Side-chain swaps in a nanobody against a phage helix-turn-helix protein

The target was a Cro/C1-type helix-turn-helix domain protein from unclassified Caudoviricetes.

Target sequence: MKSNKMNIPVSINVCCAKHGKSKKEFAEFLGIKSQTLSNWLGGRTKPNIFQLEMMAAFFEMTIDEFIKIGA

Starting nanobody, numbered sequentially rather than by an antibody scheme: EVQLVESGGGLVEAGGSLRLSCVASGLTDSIQLMAWFRQVPGQEREFVSHIKIDDGKTYYADSVKGRFTISRDNAKNAMYLQMNELKPDDTAVYYCAAFAIWDDSSGGRNSRLFWGQGTQVTVSS

Computed backbone of the complex, before any changes:
């Protein structure tokens, strides 16, 4: 089992900044509500594996690369 | 623009099998991911399975792992969900989804998640 903790909110914040995307734009591109993204960023809910794959694909990386950004 | 049409739903006895199909049309070259979700009335849509278009890697929800198999045919316009050992808990409307990514004429990167209309699966005890 890998020892690194994943931190999806950090991965999202870093990638949005690198790609010049606001959180509103990011939610729109994923087809999710702003409240859903807010809940992820606040740690109240977690994206499912398909949603993680959409994020990684949008940011042009693998899911493993995406997760490691926040680790 | 991507359009998705599901088929293959129906009524089946517990322990039985069904095969769902999803045919994509339109700008299918932009599709990066295809997936199956399911929904019971009054509940949120639940992830079932997805497949990455570029490498064929698959993923399954724990509740269906070992019983369901997602696949694509060689033409890349159809996706399937083989559902074996069906249980009453698998009863739901099953939706096909496709996540497409493209660059617009100004070089801006865009994406959209497309959904089919759904097909009913009912598993009797």
């Amino acid at each position: 089992m890998k020892s690194n903790k994943m931190n999806i909110p950090v991965s999202i914040n870093v990638c949005c900044a690198k790609h010049g995307k606001s959180k509103k734009e990011f939610a729109e591109f994923l087809g999710i509500k702003s409240q859903t993204l807010s809940n992820w960023l606040g740690g109240r809910t977690k994206p499912n594996i398909f949603q993680l794959e959409m994020m990684a694909a949008f940011f042009e990386m693998t899911i493993d690369e995406f997760i490691k950004i926040g680790a | 623009e991507v359009q998705l049409v599901e088929s293959g739903g129906g009524l089946v006895e517990a322990g039985g099998s069904l095969r769902l199909s999803c045919v994509a049309s339109g700008l299918t070259d932009s599709i990066q991911l295809m997936a199956w979700f399911r929904q019971v009335p009054g509940q949120e849509r639940e992830f079932v399975s997805h497949i990455k278009i570029d490498d064929g890697k698959t993923y399954y929800a724990d509740s269906v792992k070992g019983r369901f198999t997602i696949s694509r045919d060689n033409a890349k316009n159809a996706m399937y969900l083989q559902m074996n050992e069906l249980k009453p808990d698998d009863t739901a409307v099953y939706y096909c989804a496709a996540f497409a990514i493209w660059d617009d004429s100004s070089g801006g990167r865009n994406s959209r998640l497309f959904w089919g209309q759904g097909t009913q699966v009912t598993v009797s005890s």

All structures and binding effects described here were predicted from computer models of the interface, and none was measured.

The first design combined I101L and L113V in CDR3. Ile101 had rested against target Ala57 and Phe58, and Leu113 against target Phe50 and Met54. The modelled interface deteriorated sharply, and the starting nanobody remained the incumbent. No reliable pose emerged. Both swaps kept hydrophobic character, so side-chain shape and reach may matter on this surface.

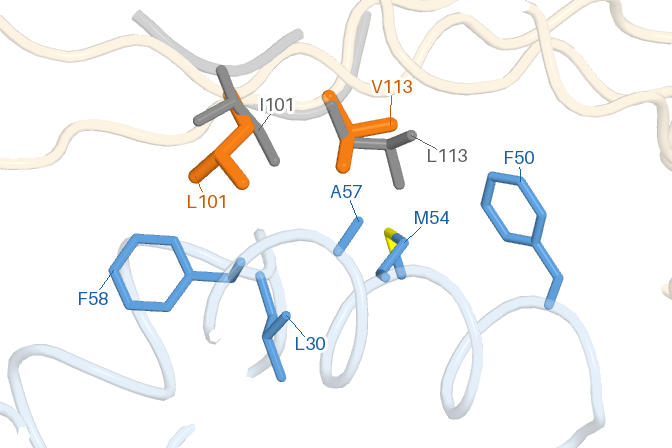
I101L and L113V overlaid on the earlier pose near target Phe50, Met54, Ala57 and Phe58, with old side chains gray, new ones orange and target residues blue. Only one of the repeated predictions is pictured each time, with dashes for its possible hydrogen bonds; the text counts only contacts that most of the models share.

R109Y and S111D came next, also in CDR3. Arg109 had formed a salt bridge with target Glu60 and hydrogen bonds to the backbone of Ala57 and Phe58. Ser111 had hydrogen-bonded to the backbone of target Phe29 and lain against Phe58. The pair was predicted to impair binding severely and was dropped. The binder could not be placed with confidence, plausibly because a favorable positive charge was removed and a negative one added beside aromatic rings.

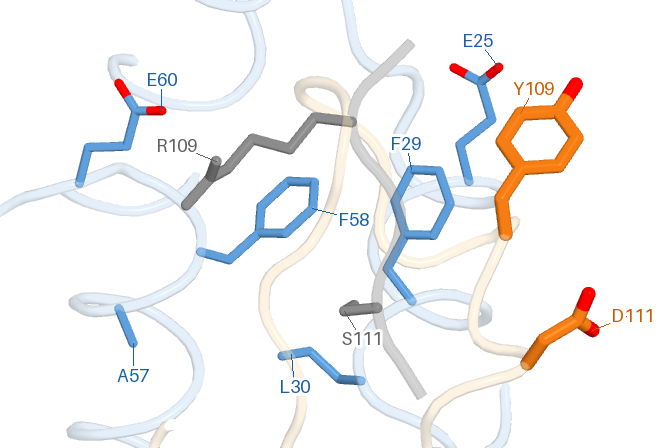
R109Y and S111D overlaid on the earlier pose near target Phe29, Phe58 and Glu60.

Another design paired Q32Y in CDR1, where the glutamine had no steady target contact, with S111A, which removed the hydroxyl that had bonded to the target backbone. The modelled interface improved, and this design became the incumbent. Tyr32 grazed target Ala57, Ala111 nestled against target Phe29 and Phe58, and the backbone of binder Arg109 gained a hydrogen bond to target Lys21. A small nonpolar side chain may suit those rings, although either swap could have supplied the gain.

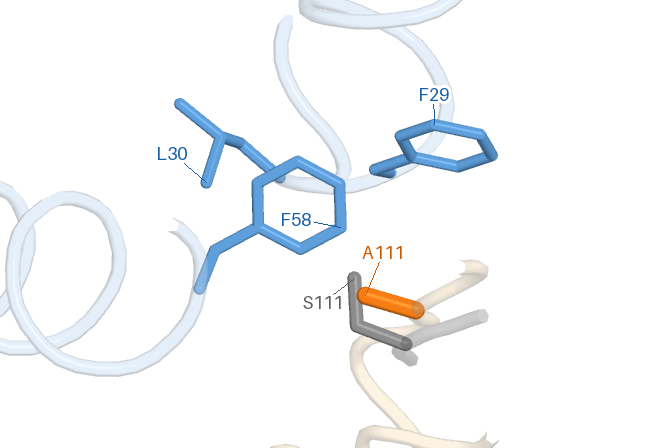
S111A beside target Phe29, Leu30 and Phe58.

F99Y, R112K and L113E were then introduced in CDR3. Phe99 had contacted target Leu30 and Met54, Arg112 had only brushed target Phe29, and Leu113 had covered target Phe50 and Met54. The calculation strongly disfavored the design, and the incumbent stood. No dependable pose was found. Burying a carboxylate and a hydroxyl against a nonpolar patch would probably cost hydration with little in return.

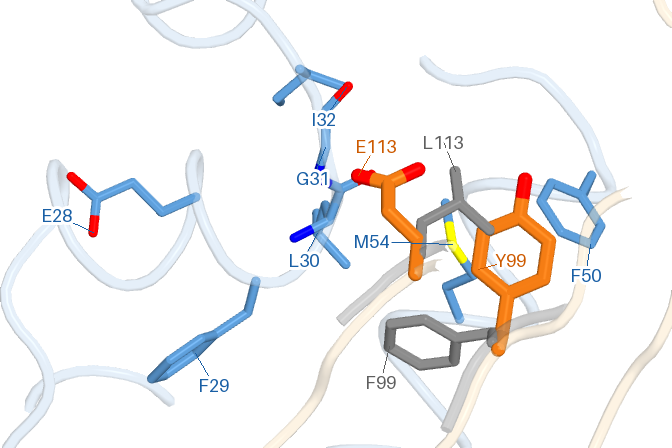
F99Y and L113E overlaid on the earlier pose near target Leu30, Phe50 and Met54.

F99Y was also combined with R109N and N110W. Beyond the ring at 99, this altered the arginine paired with target Glu60 and an asparagine that lightly touched target Phe29 and Phe58. The set was predicted to be very harmful and was discarded. Its pose was uncertain. Asparagine lacks the reach and charge of arginine, and tryptophan may have crowded the loop.

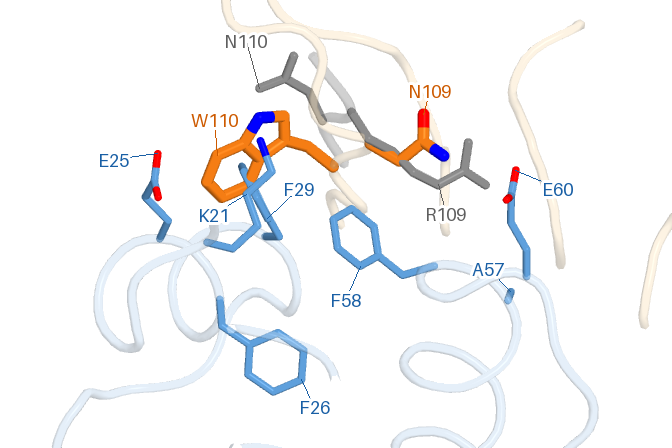
R109N and N110W overlaid on the earlier pose near target Lys21, Phe29, Phe58 and Glu60.

The next design carried I31V, at a CDR1 position with no persistent target contact, and F99L, at the ring lying on target Leu30 and Met54. The modelled interface deteriorated greatly, so neither swap was kept. No trustworthy pose was obtained. Leucine may not fill the space of a flat aromatic ring, though an effect of Val31 on loop shape could not be excluded.

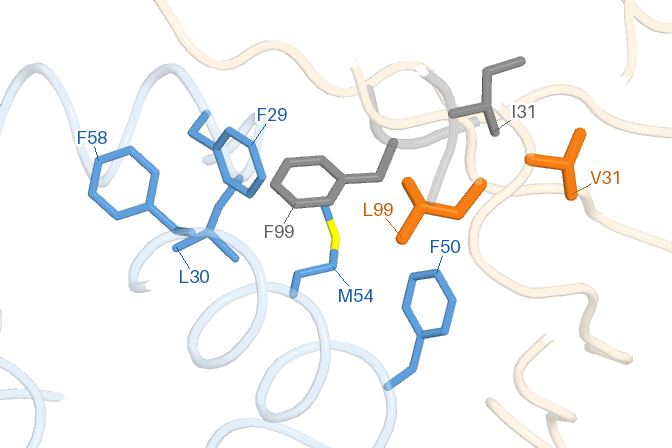
I31V and F99L with target Phe29, Leu30, Phe50, Met54 and Phe58.

Y32Q restored the original glutamine and was accompanied by G108V and A111P in CDR3. Tyr32 and Gly108 had marginal contacts with target Ala57 and Lys21, respectively, while Ala111 sat against target Phe29 and Phe58. Binding was predicted to be much impaired, and the incumbent was retained. The placement was unreliable. Replacing glycine and introducing proline both restrict the backbone, which may have distorted CDR3.

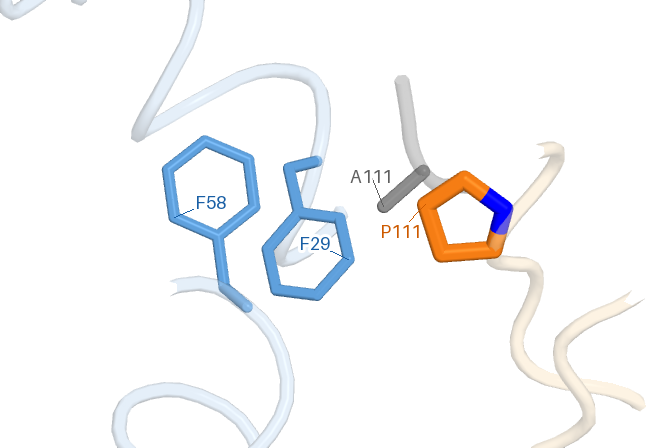
A111P beside target Phe29 and Phe58.

F99M, R109H and R112I together replaced the ring on target Leu30 and Met54, the salt-bridge partner of target Glu60, and the arginine that skimmed target Phe29. This design was heavily disfavored by the calculation and set aside. It yielded no credible pose. Methionine is more flexible than phenylalanine, and the shorter, mostly neutral histidine would be unlikely to reproduce the bonds made by Arg109.

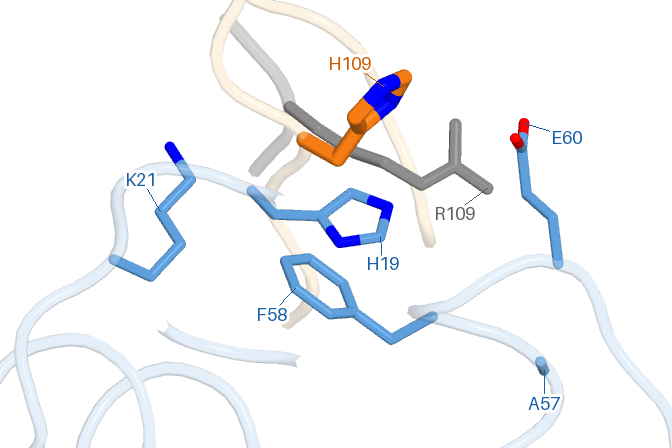
R109H overlaid on the earlier pose near target Lys21, Ala57, Phe58 and Glu60.

T58I in CDR2 was tested with N110A and R112K. Thr58 had no stable contact, Asn110 lightly touched target Phe29 and Phe58, and Arg112 brushed target Phe29. The swaps were predicted to improve binding, and all three entered the new incumbent. Ile58 and Lys112 made no steady contact, and Ala110 only grazed target Phe29. However, binder Phe99, Ile101 and Arg109 now all packed against that ring. Binder Leu33 lost its contact with target Met54, and binder Lys52 and Tyr59 lost packing and a hydrogen bond, respectively, with target Glu53. The benefit may have come indirectly from a resettling of CDR3, as the new side chains' own contacts did not explain it.

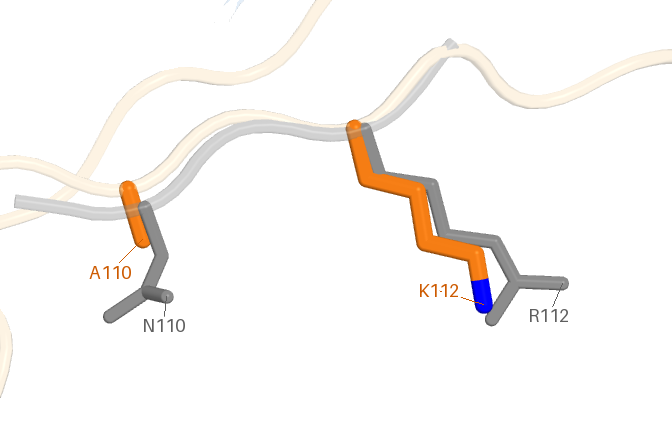
N110A and R112K, with the old binder overlaid on the new pose and no target residue near enough to draw.

H50W, I101Y and R109Y followed. His50 in CDR2 had contacted target Ile49, Phe50 and Glu53, Ile101 had leaned on target Phe29, and Arg109 had linked Phe29, Glu60 and the nearby target backbone. The modelled interface deteriorated drastically, leaving the incumbent in place. No pose could be trusted. The bulky rings may have overfilled occupied spaces, and tyrosine could not preserve the salt bridge.

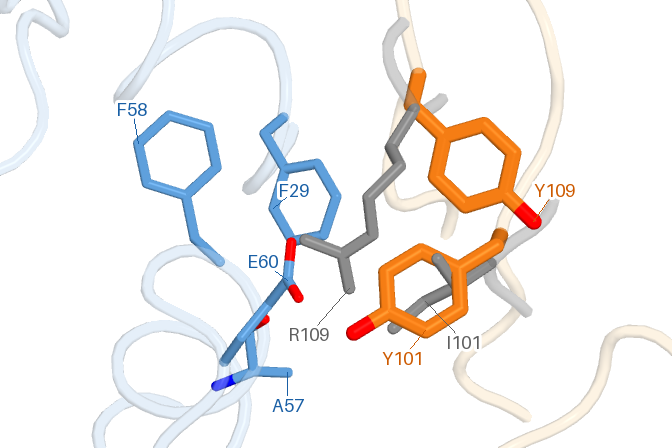
I101Y and R109Y overlaid on the earlier pose near target Phe29, Ala57, Phe58 and Glu60.

Y32F and F99Y removed a hydroxyl from the ring now resting on target Ala57 and added one to the ring on target Phe29 and Met54. These modest changes were predicted to be very harmful and were not adopted. The pose was again unresolved. A hydroxyl may fit poorly in the nonpolar site around position 99, but the effect of Y32F was not separated.

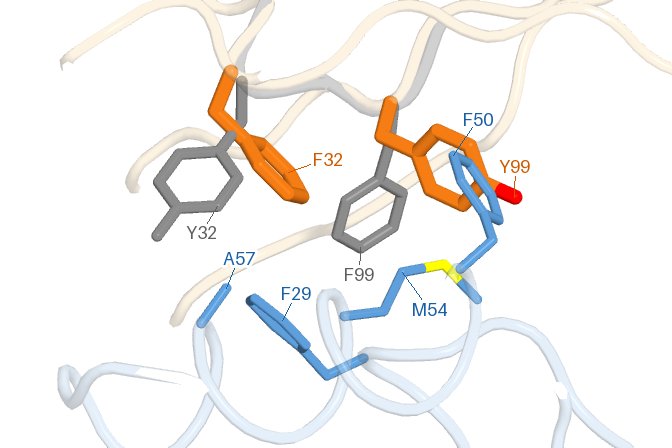
Y32F and F99Y overlaid on the earlier pose near target Phe29, Phe50, Met54 and Ala57.

A further design comprised Y32S, F99V and I101L. The outgoing residues had touched target Ala57, Phe29 with Met54, and Phe29, respectively. The calculation disfavored it by a wide margin, and it was abandoned. It had no convincing pose, possibly because shrinking both aromatic residues left hydrophobic target surface uncovered.

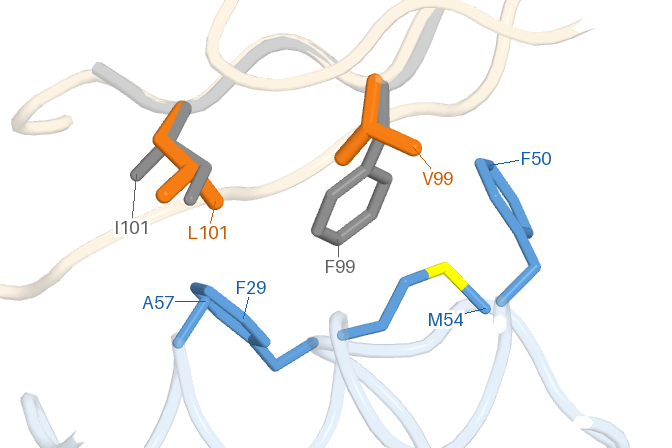
F99V and I101L overlaid on the earlier pose near target Phe29, Phe50, Met54 and Ala57.

L33V and A35S in CDR1 were joined by Y59Q in CDR2. Leu33 had contacted target Phe50 and Glu53, Ala35 target Phe50, and Tyr59 target Ile49. A large impairment of binding was predicted, and the incumbent was unchanged. The binder found no well-defined placement. Each swap reduced nonpolar surface or added polarity, which probably suited the Ile49 and Phe50 patch poorly.

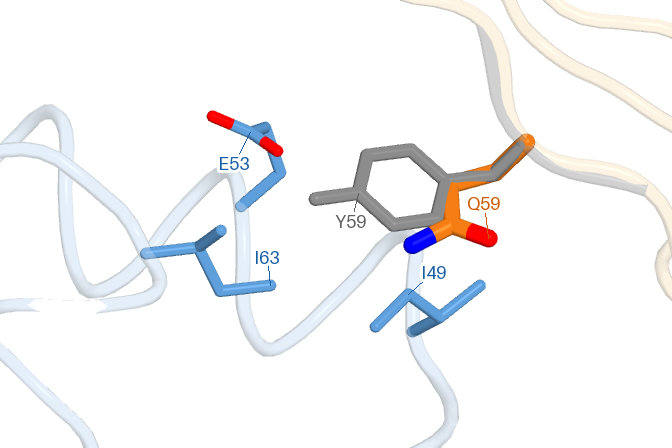
Y59Q overlaid on the earlier pose near target Ile49, Glu53 and Ile63.

K57H, Y59F and F99Y were examined together. Lys57 in CDR2 had formed a salt bridge with target Asp64, Tyr59 had lain on target Ile49, and Phe99 on target Phe29 and Met54. The modelled interface deteriorated steeply, and the swaps were dropped. No reliable pose resulted. Loss of the lysine's charge may have contributed, but every design containing Tyr99 had fared similarly.

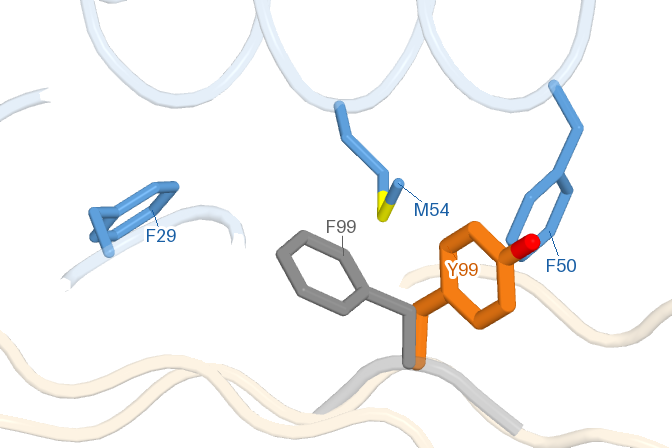
F99Y overlaid on the earlier pose near target Phe29, Phe50 and Met54.

Y32F was revisited with K52E and A110Q. Tyr32 had rested on target Ala57, while Lys52 in CDR2 and Ala110 had only slight contact with target Glu53 and Phe29, respectively. The combination was predicted to be strongly harmful and went no further. Its pose remained doubtful. Glu52 might have been repelled by target Glu53, since electrostatic effects extend beyond direct contact.

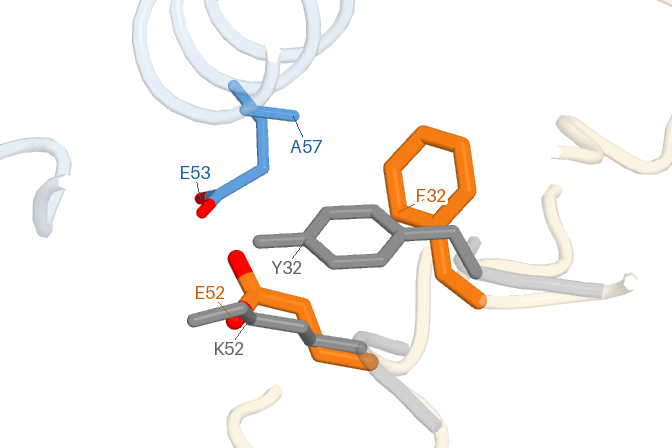
Y32F and K52E overlaid on the earlier pose near target Glu53 and Ala57.

L33R, Y59R and R109F replaced the leucine on target Phe50 and Glu53, the tyrosine on target Ile49, and the arginine bridging to target Glu60. The design was strongly disfavored by the calculation, and the incumbent held. No dependable complex was modelled. The swaps put charge against largely nonpolar surface and removed it where it had a partner, and either change could have been costly.

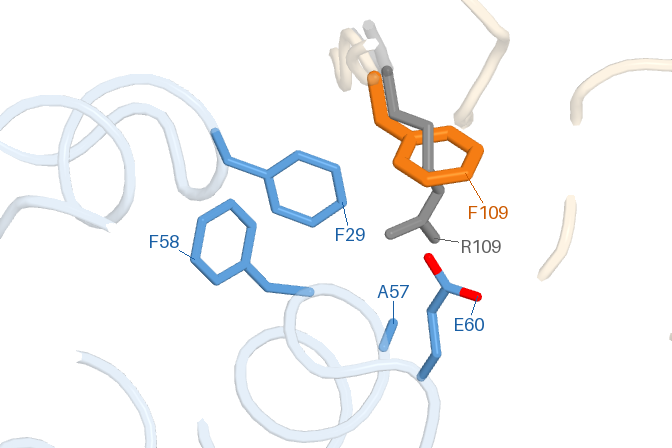
R109F overlaid on the earlier pose near target Phe29, Ala57, Phe58 and Glu60.

L33N, H50Y and F99L affected both hydrophobic patches. Leu33 and His50 had shared target Phe50 and Glu53, with His50 also reaching Ile49, and Phe99 had contacted target Phe29 and Met54. The modelled interface deteriorated severely, and none of the swaps was retained. The pose was indeterminate. A polar residue at 33 and a smaller one at 99 may have weakened both patches at once.

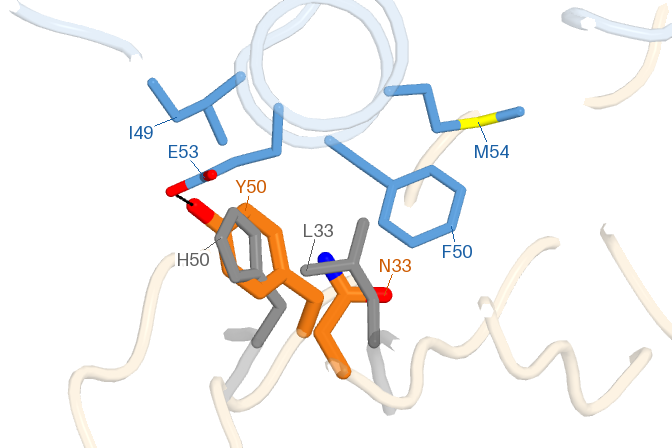
L33N and H50Y beside target Ile49, Phe50, Glu53 and Met54.

H50Y was also tried with K52H and R109V. His50 had contacted target Ile49, Phe50 and Glu53, Lys52 had grazed Glu53, and Arg109 had bonded to target Glu60 and the backbone of Ala57 and Phe58. Binding was predicted to be greatly impaired, and the incumbent was kept. Here the pose could be interpreted. Tyr50 preserved the histidine's contacts, and both it and His52 hydrogen-bonded to target Glu53. Val109, however, only skimmed target Phe29, Phe58 and Glu60. Binder Phe99 and Ile101 lost contact with target Phe29, although Ile101 gained target Ala57. The new hydrogen bonds apparently could not offset the loss of the arginine's bonds and the surrounding packing.

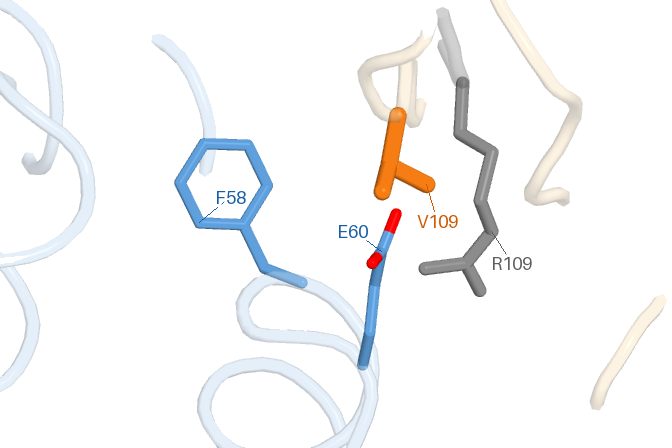
R109V near target Phe58 and Glu60, with the old binder overlaid on the new pose.

The best design overall carried Q32Y, T58I, N110A, S111A and R112K. Its interface was modelled with confidence, and the calculation favored it far above the starting nanobody.

Final sequence: EVQLVESGGGLVEAGGSLRLSCVASGLTDSIYLMAWFRQVPGQEREFVSHIKIDDGKIYYADSVKGRFTISRDNAKNAMYLQMNELKPDDTAVYYCAAFAIWDDSSGGRAAKLFWGQGTQVTVSS

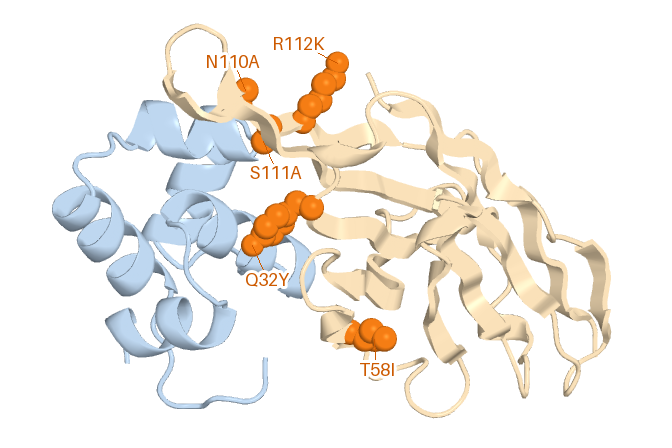
The whole final complex, with the target pale blue, the binder pale orange and side chains that differ from the start as orange spheres.

Overall, the predictions favored close nonpolar cover of the target's helical surface. Target Ile49 and Phe50 were enclosed by binder Leu33, Ala35, His50, Tyr59 and Leu113, together with framework Phe37 and Phe47. Target Phe29 was met by binder Phe99, Ile101 and the small Ala111, with Phe99 also reaching target Met54 and Tyr32 covering target Ala57. Long, positive side chains suited the acidic edges, where binder Arg109 paired with target Glu60 and bonded to the neighboring backbone, and binder Lys57 paired with target Asp64.

Every design that replaced binder Phe99 or Arg109 was strongly disfavored, as were those that changed Leu33, His50, Tyr59, Ile101 or Leu113. Because swaps always came in groups, these individual requirements remained inferences. The predictions favored keeping those side chains and avoiding charge on the hydrophobic patches, acidic residues near target glutamates, and extra bulk or rigidity in CDR3. The computed gains came instead from changes at the margins of the interface, including alanines at binder positions 110 and 111.